The target was pimeloyl-ACP methyl ester carboxylesterase from Actinomycetes, possibly one domain of it: MATYVLVHGSWGGGWIWGRVRPALEAAGHRVLAPSLTGLGDRHHLAGPGVGLGTHVQDIARLLEWEEIDDAVLVGHSYGGMVVTGVSAVAGARISRVVYVDAFVPRAGQSAFDILSWLREAFVPSDGGPSWAVAPMDFAALGVTDPADLDWLAARATPQSRLTHEEPVGPGVEEALSSIPVTYLHCTGQPHFDDVAADAARRGFRVVALDGCGHMAIVTDPGRLVAELLSPA

The starting binder was a nanobody, numbered sequentially rather than by an antibody scheme: QVQLQESGGGLVQAGGSLRLSCAASGSINSNHVTGWYRQAPGKEREFVAAINYRGYTNYADSVKGRFTISRDNAKNTVYLQMNSLKPEDTAVYYCAVRGLWSPEPDYWGQGTQVTVSS

Co-folded model of the target and the binder:
Amino acid sequence: MATYVLVHGSWGGGWIWGRVRPALEAAGHRVLAPSLTGLGDRHHLAGPGVGLGTHVQDIARLLEWEEIDDAVLVGHSYGGMVVTGVSAVAGARISRVVYVDAFVPRAGQSAFDILSWLREAFVPSDGGPSWAVAPMDFAALGVTDPADLDWLAARATPQSRLTHEEPVGPGVEEALSSIPVTYLHCTGQPHFDDVAADAARRGFRVVALDGCGHMAIVTDPGRLVAELLSPA
Amino acid sequence: QVQLQESGGGLVQAGGSLRLSCAASGSINSNHVTGWYRQAPGKEREFVAAINYRGYTNYADSVKGRFTISRDNAKNTVYLQMNSLKPEDTAVYYCAVRGLWSPEPDYWGQGTQVTVSS
């Protein structure tokens, strides 16, 4: 029995793991899929001051208060920024880290430093608060089923821009060097191709999910579950 | 379908200025970002600046404070004002268009040469 802690990406919440969590639980594992502050069912806490540091503390405190000493810590997309930061501050509670088509920062990097083109894409809605980035078109991330697009659109909540401006703190390279790391690369979109290539150069185990899009947690949950259940 | 035509390149002394233009034909809308890239001899093509349809911008660190990207929606044209030019800015400059949420351009211009003499 393992304990999985599933960390969603931008505009998401614990809800986005709804096709992954039941399969891991049916395999006999404990699963936690929290919503990060200001997102999903915690959207009422949204604000301009909610940044990467807040989200790192969300997960670090979850591990502490749930008394988890052996987490399989999983980050999708932006969730990679969060799990990387958590590794530096709570690494003793982590048995392995799994990146799902996600950011993998070095110390002092923000998400915008890694994917600089997001700076002109990650902007507020017309007429909305200057800090609140409206959800993207998930069709651009490979979601083709209209019911899935409707499901995502109904649940996605705005992302604080600060979460992508703040750099991850010190010590992350050292922390990741002492914890087993797997990078699951969704080859169906190019968005994280360079990140996956860098993960390979860093010596992380990189697994290509050929034919899977960036939103595999929704569109290809069985393929993702198979990899999450596999030993490191 | 989008076609792009750059103009305004040339030879300039260090410290001088040039203004590049990128005229687009075809449909440019709120789902598009127009940018400038450059390629010096023997080097990989690199990002210079971008502007989305709503006027939000991004600049490479090497050009911040010296270059300004702007747009004229009525003319379907994007401009790159290049001030305080350095010999290191010598390159072929390409206009390109990408989808707002796409990391790679879909359309490229033919390029215009900028040469900065010392």

The site on the target comprised helical residues Ser116 to Ala121 and Ala140, together with loop residues Trp11, Phe122 to Asp126, Met136, Pro190 and His191. All structures and outcomes were computed, and every statement about binding rests on a prediction of the interface, not a measurement.

The first mutant had isoleucine in place of Asn52, a binder residue in CDR2 that hydrogen-bonded to the backbone of target Glu120. The modelled interface deteriorated sharply. No reliable pose emerged, possibly because isoleucine's branched hydrocarbon side chain cannot make that bond.

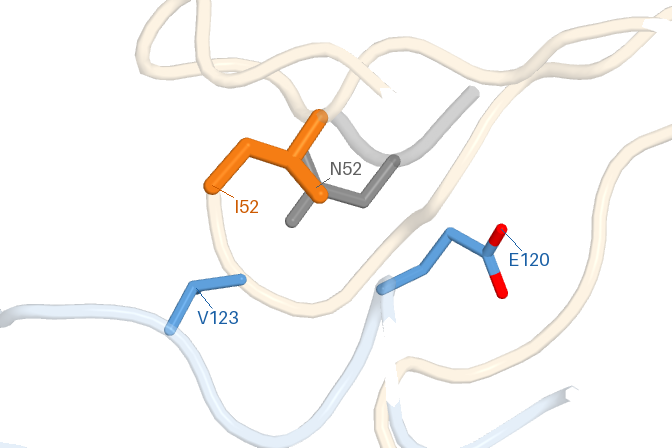
Isoleucine in place of binder Asn52 near target Glu120 and Val123, with the old side chain gray, the new one orange and target residues blue. Each close-up shows one of several predicted models, with close polar atoms joined by dashes; some don't hold up in repeat predictions, and the text doesn't count them.

The next mutant combined serine in place of Asn52 with threonine in place of Ser102, a CDR3 residue that only grazed target Trp117. It underperformed in silico. Ser52 merely brushed target Glu120 and Val123, Thr102 stayed marginal, and binder Ala50 gained contact with Glu120. Serine may be too short for the backbone hydrogen bond, although the two edits were not separated.

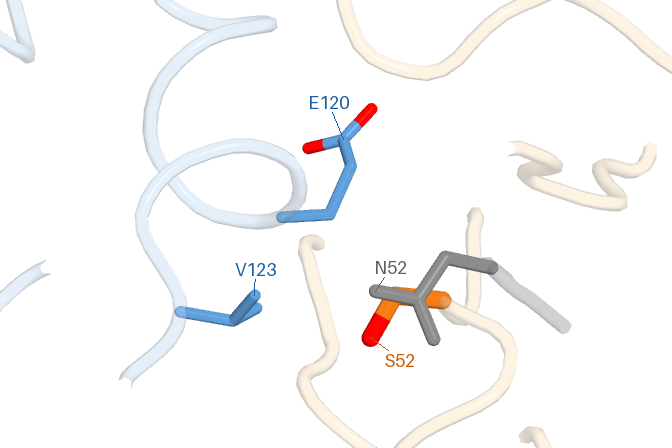
Serine in place of binder Asn52, with target Glu120 and Val123.

Arginine in place of Thr57, which had no steady target contact in CDR2, was paired with glycine in place of Arg98. In CDR3, Arg98 lay against target Trp117 and Glu120, hydrogen-bonding to the backbone of the former and forming a salt bridge with the latter. This mutant was a much poorer predicted binder. Its position on the target was uncertain. Loss of the charged partner for Glu120 was a plausible cause, but Arg57 may have contributed.

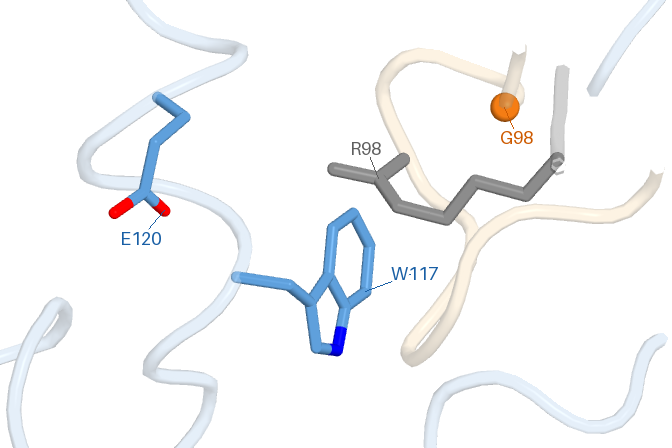
Glycine in place of binder Arg98, with target Trp117 and Glu120.

Valine in place of Asn52 again altered the binder residue bonded to the target's Glu120 backbone. The edit was computed to be strongly unfavorable. As with isoleucine, the complex could not be modelled with confidence, suggesting that a smaller hydrophobic group was no substitute for the amide.

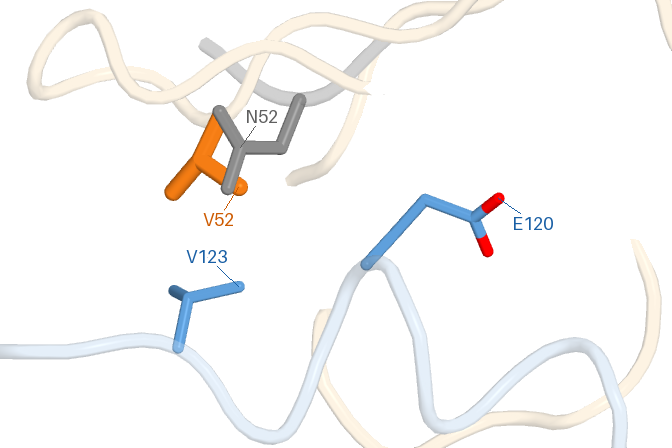
Valine in place of binder Asn52, with target Glu120 and Val123.

Another mutant carried phenylalanine in place of Tyr56, which rested on target Val123 and Pro124 from CDR2, and glutamine in place of Leu100, which rested on target Ala121 from CDR3. The modelled interaction was essentially unchanged, and the edits were not kept. Phe56 preserved both contacts, so the tyrosine hydroxyl appeared dispensable. Gln100 still lay against Ala121 and added a hydrogen bond to its backbone, while binder Ala50 met target Glu120, all without net benefit.

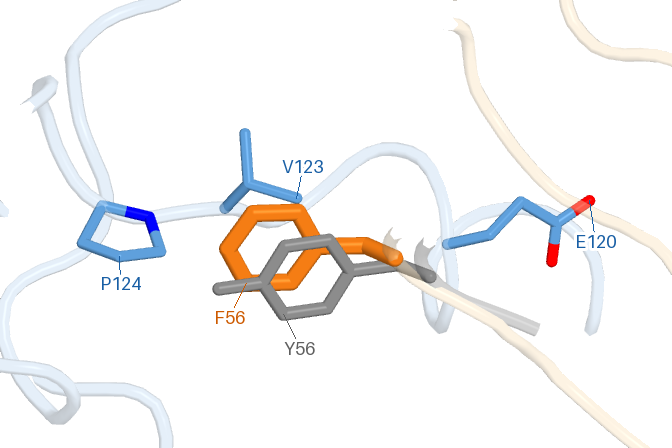
Phenylalanine in place of binder Tyr56, with target Glu120, Val123 and Pro124.

Tyrosine in place of Trp101 changed a CDR3 residue that nestled against target Trp11, Ala121, Phe122 and Met136 and hydrogen-bonded through its backbone to target His191. The modelled interaction got weaker. Tyr101 kept the hydrogen bond and the Met136 contact, but exchanged its other partners for target Asp137 and Ala140. The smaller ring probably filled this hydrophobic pocket less well.

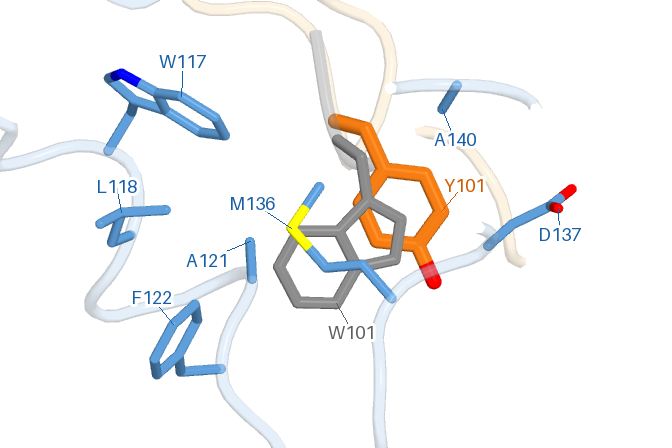
Tyrosine in place of binder Trp101, with target Trp117, Leu118, Ala121, Phe122, Met136, Asp137 and Ala140.

Arginine in place of Tyr56 and tyrosine in place of Leu100 altered the binder's contacts with target Val123, Pro124 and Ala121. This mutant underperformed by a wide margin in silico. No dependable pose was found. A charge on the nonpolar Val123 and Pro124 patch, a bulky ring beside Ala121, or both could have been responsible.

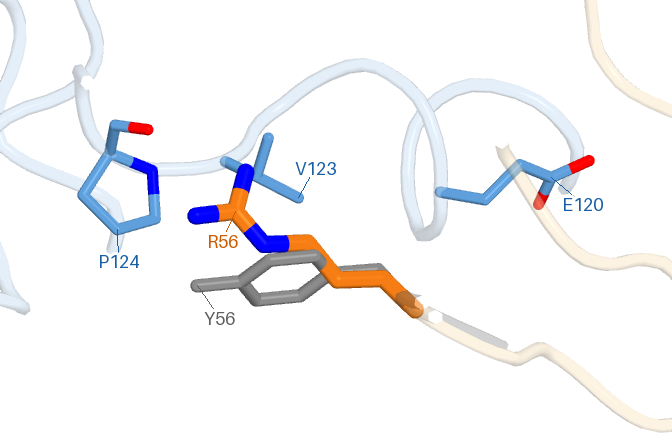
Arginine in place of binder Tyr56, laid onto the earlier design's pose, with target Glu120, Val123 and Pro124.

Glycine in place of Trp101 changed the binder residue that occupied the pocket around target Trp11, Phe122 and Met136. The modelled interface deteriorated severely. The binder had no well-defined placement, presumably because glycine left the pocket empty and made CDR3 more flexible.

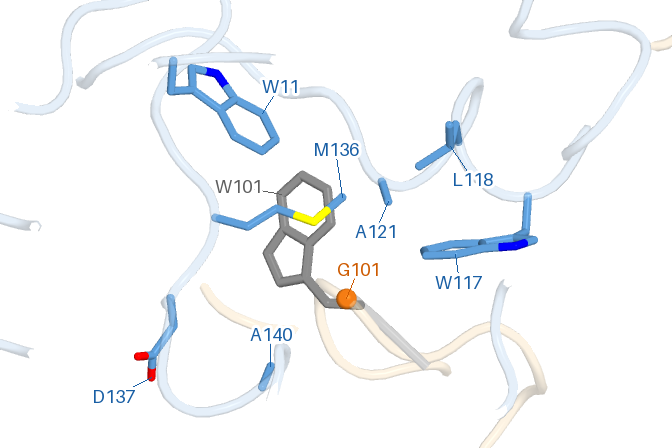
Glycine in place of binder Trp101, with target Trp11, Trp117, Leu118, Ala121, Met136, Asp137 and Ala140.

The following mutant had serine in place of Tyr53, a CDR2 residue without steady target contact. It outperformed the starting design in silico and became the best design so far. Ser53 made no steady contact either, so direct contacts did not explain the gain. An indirect effect on the loop, which carries the binder's Asn52 and Arg54 on either side, was one possibility.

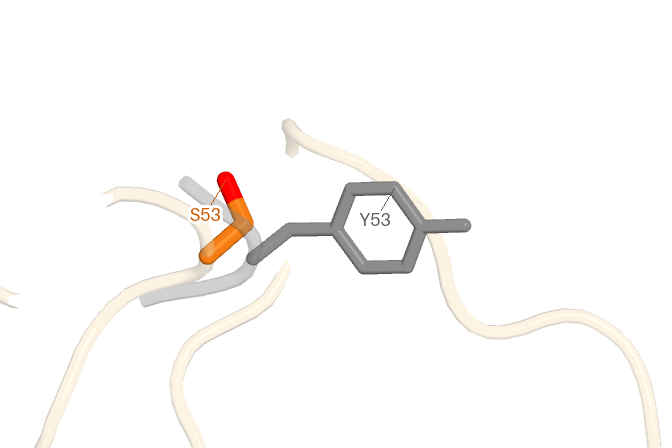
Serine in place of binder Tyr53, with no target residue close enough to be drawn.

On this Ser53 background, valine in place of Leu100 changed the binder side chain lying against target Ala121. The edit was computed to be unfavorable. Val100 still touched Ala121, so the contacts gave no clear reason. Since glutamine had been tolerated in a double mutant, length or the absence of branching near the backbone may have mattered more than hydrophobicity.

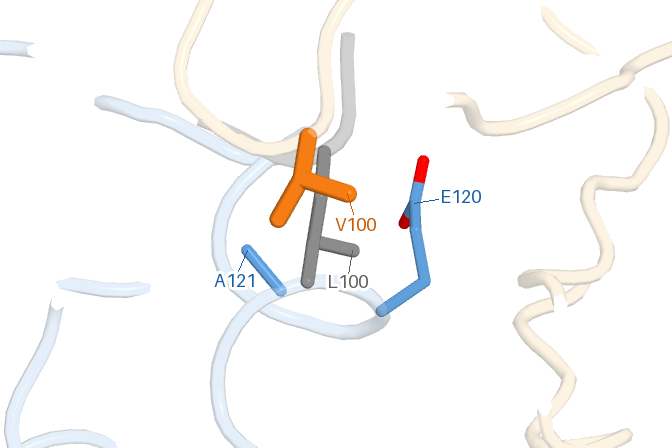
Valine in place of binder Leu100, with target Glu120 and Ala121.

Asparagine in place of Tyr56 was combined with phenylalanine in place of Trp101. In the best design so far, Tyr56 covered target Glu120, Val123 and Pro124, and Trp101 reached target Leu118 as well as its earlier partners. The modelled interaction got much weaker. No trustworthy pose remained. Shrinking both aromatic side chains probably removed too much packing surface, though neither edit could be blamed alone.

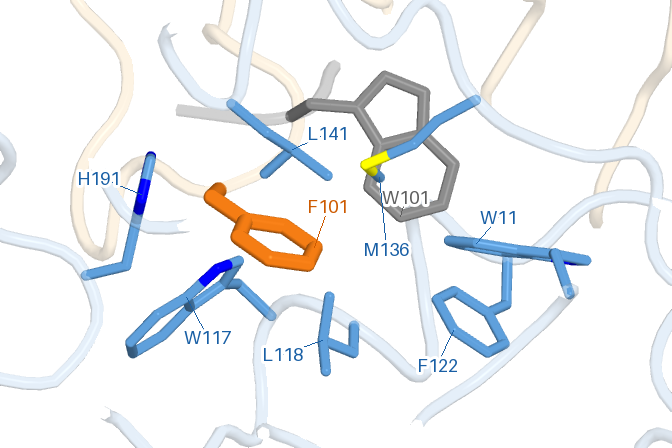
Phenylalanine in place of binder Trp101, with target Trp11, Trp117, Leu118, Phe122, Met136, Leu141 and His191.

Methionine in place of Thr34 in CDR1 came with isoleucine in place of Glu104 in CDR3, and neither original residue touched the target steadily. This mutant was a better predicted binder and became the best design so far. Ile104 packed against target Pro190, whereas Met34 made no steady contact. A hydrocarbon side chain should suit the proline ring better than a carboxylate, but an effect of Met34 within the nanobody could not be excluded.

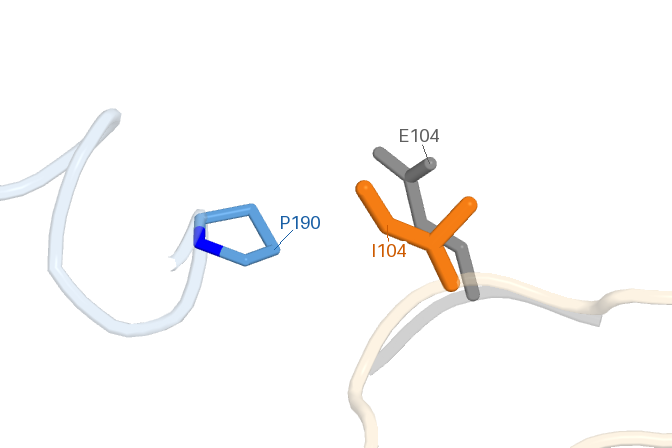
Isoleucine in place of binder Glu104, with target Pro190.

With these edits retained, tyrosine in place of Arg54 changed a CDR2 residue that hydrogen-bonded to the backbone of target Pro124 and formed a salt bridge with target Asp126. The modelled interface deteriorated greatly. Tyr54 touched target Val123 and hydrogen-bonded to Asp126, but lost both the salt bridge and the backbone bond. Binder Tyr56 left Val123 and met target Arg161, binder Asn58 traded its bond with target Glu120 for one with Ser116, and binder Asn52 gained packing on Glu120. The arginine had apparently helped hold CDR2 in register.

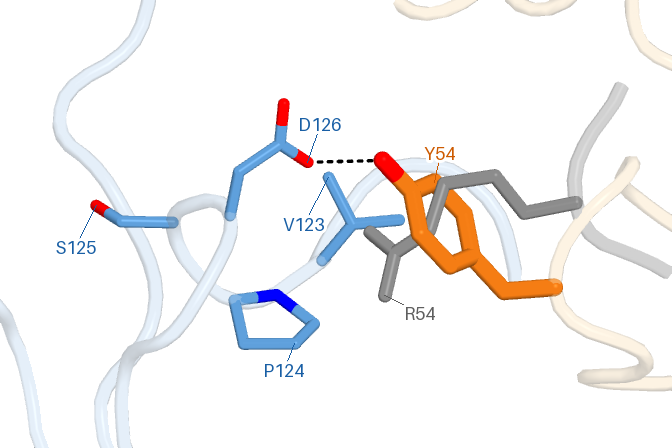
Tyrosine in place of binder Arg54, with target Val123, Pro124, Ser125 and Asp126.

Arginine in place of Ser102 altered a binder residue that only skimmed target Trp117 and His191. The mutant performed about as well in silico as the best design so far and was not adopted. Arg102 made only faint contact with Trp117, suggesting that this peripheral position had room for a long side chain but no useful partner for it.

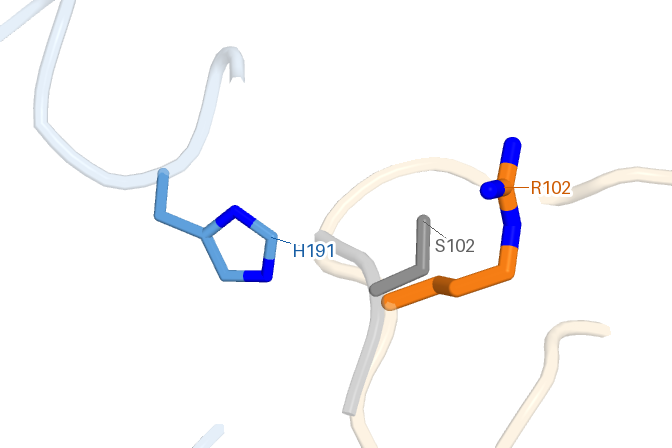
Arginine in place of binder Ser102, with target His191.

The best design overall carried methionine in place of Thr34, serine in place of Tyr53 and isoleucine in place of Glu104. It was a far better predicted binder than the starting nanobody, and its interface was modelled with confidence.

Its sequence was: QVQLQESGGGLVQAGGSLRLSCAASGSINSNHVMGWYRQAPGKEREFVAAINSRGYTNYADSVKGRFTISRDNAKNTVYLQMNSLKPEDTAVYYCAVRGLWSPIPDYWGQGTQVTVSS

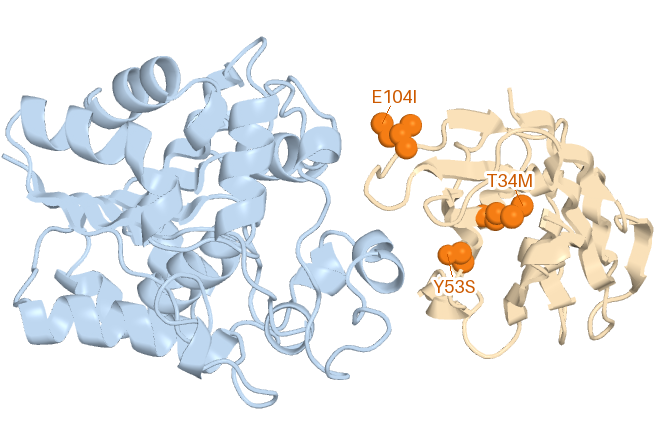
The whole final complex, with the target pale blue, the binder pale orange and the side chains that differ from the start as orange spheres.

The predictions favored a binder with tryptophan at position 101, filling the pocket of target Trp11, Trp117, Leu118, Ala121, Phe122 and Met136. Around it, they favored matched polar partners: binder Arg54 for target Asp126, binder Asn52 for the target's Glu120 backbone and, on less direct evidence, binder Arg98 for the Glu120 side chain. Binder Asn58, which bonded to target Ser116 and Glu120, and binder Pro103, which lay on target Trp117, Pro190 and His191, also carried the interface but were never varied.

Elsewhere on the binder, the models favored an aromatic ring at 56 over target Val123 and Pro124, leucine or possibly glutamine at 100, serine at 53, and isoleucine at 104 against target Pro190 together with methionine at 34. They argued against branched hydrophobic residues at 52, smaller side chains at 101, valine at 100 and giving up the charge at 54. Glycine at 98, arginine or asparagine at 56 and tyrosine at 100 also looked best avoided, although each was tested only alongside another edit.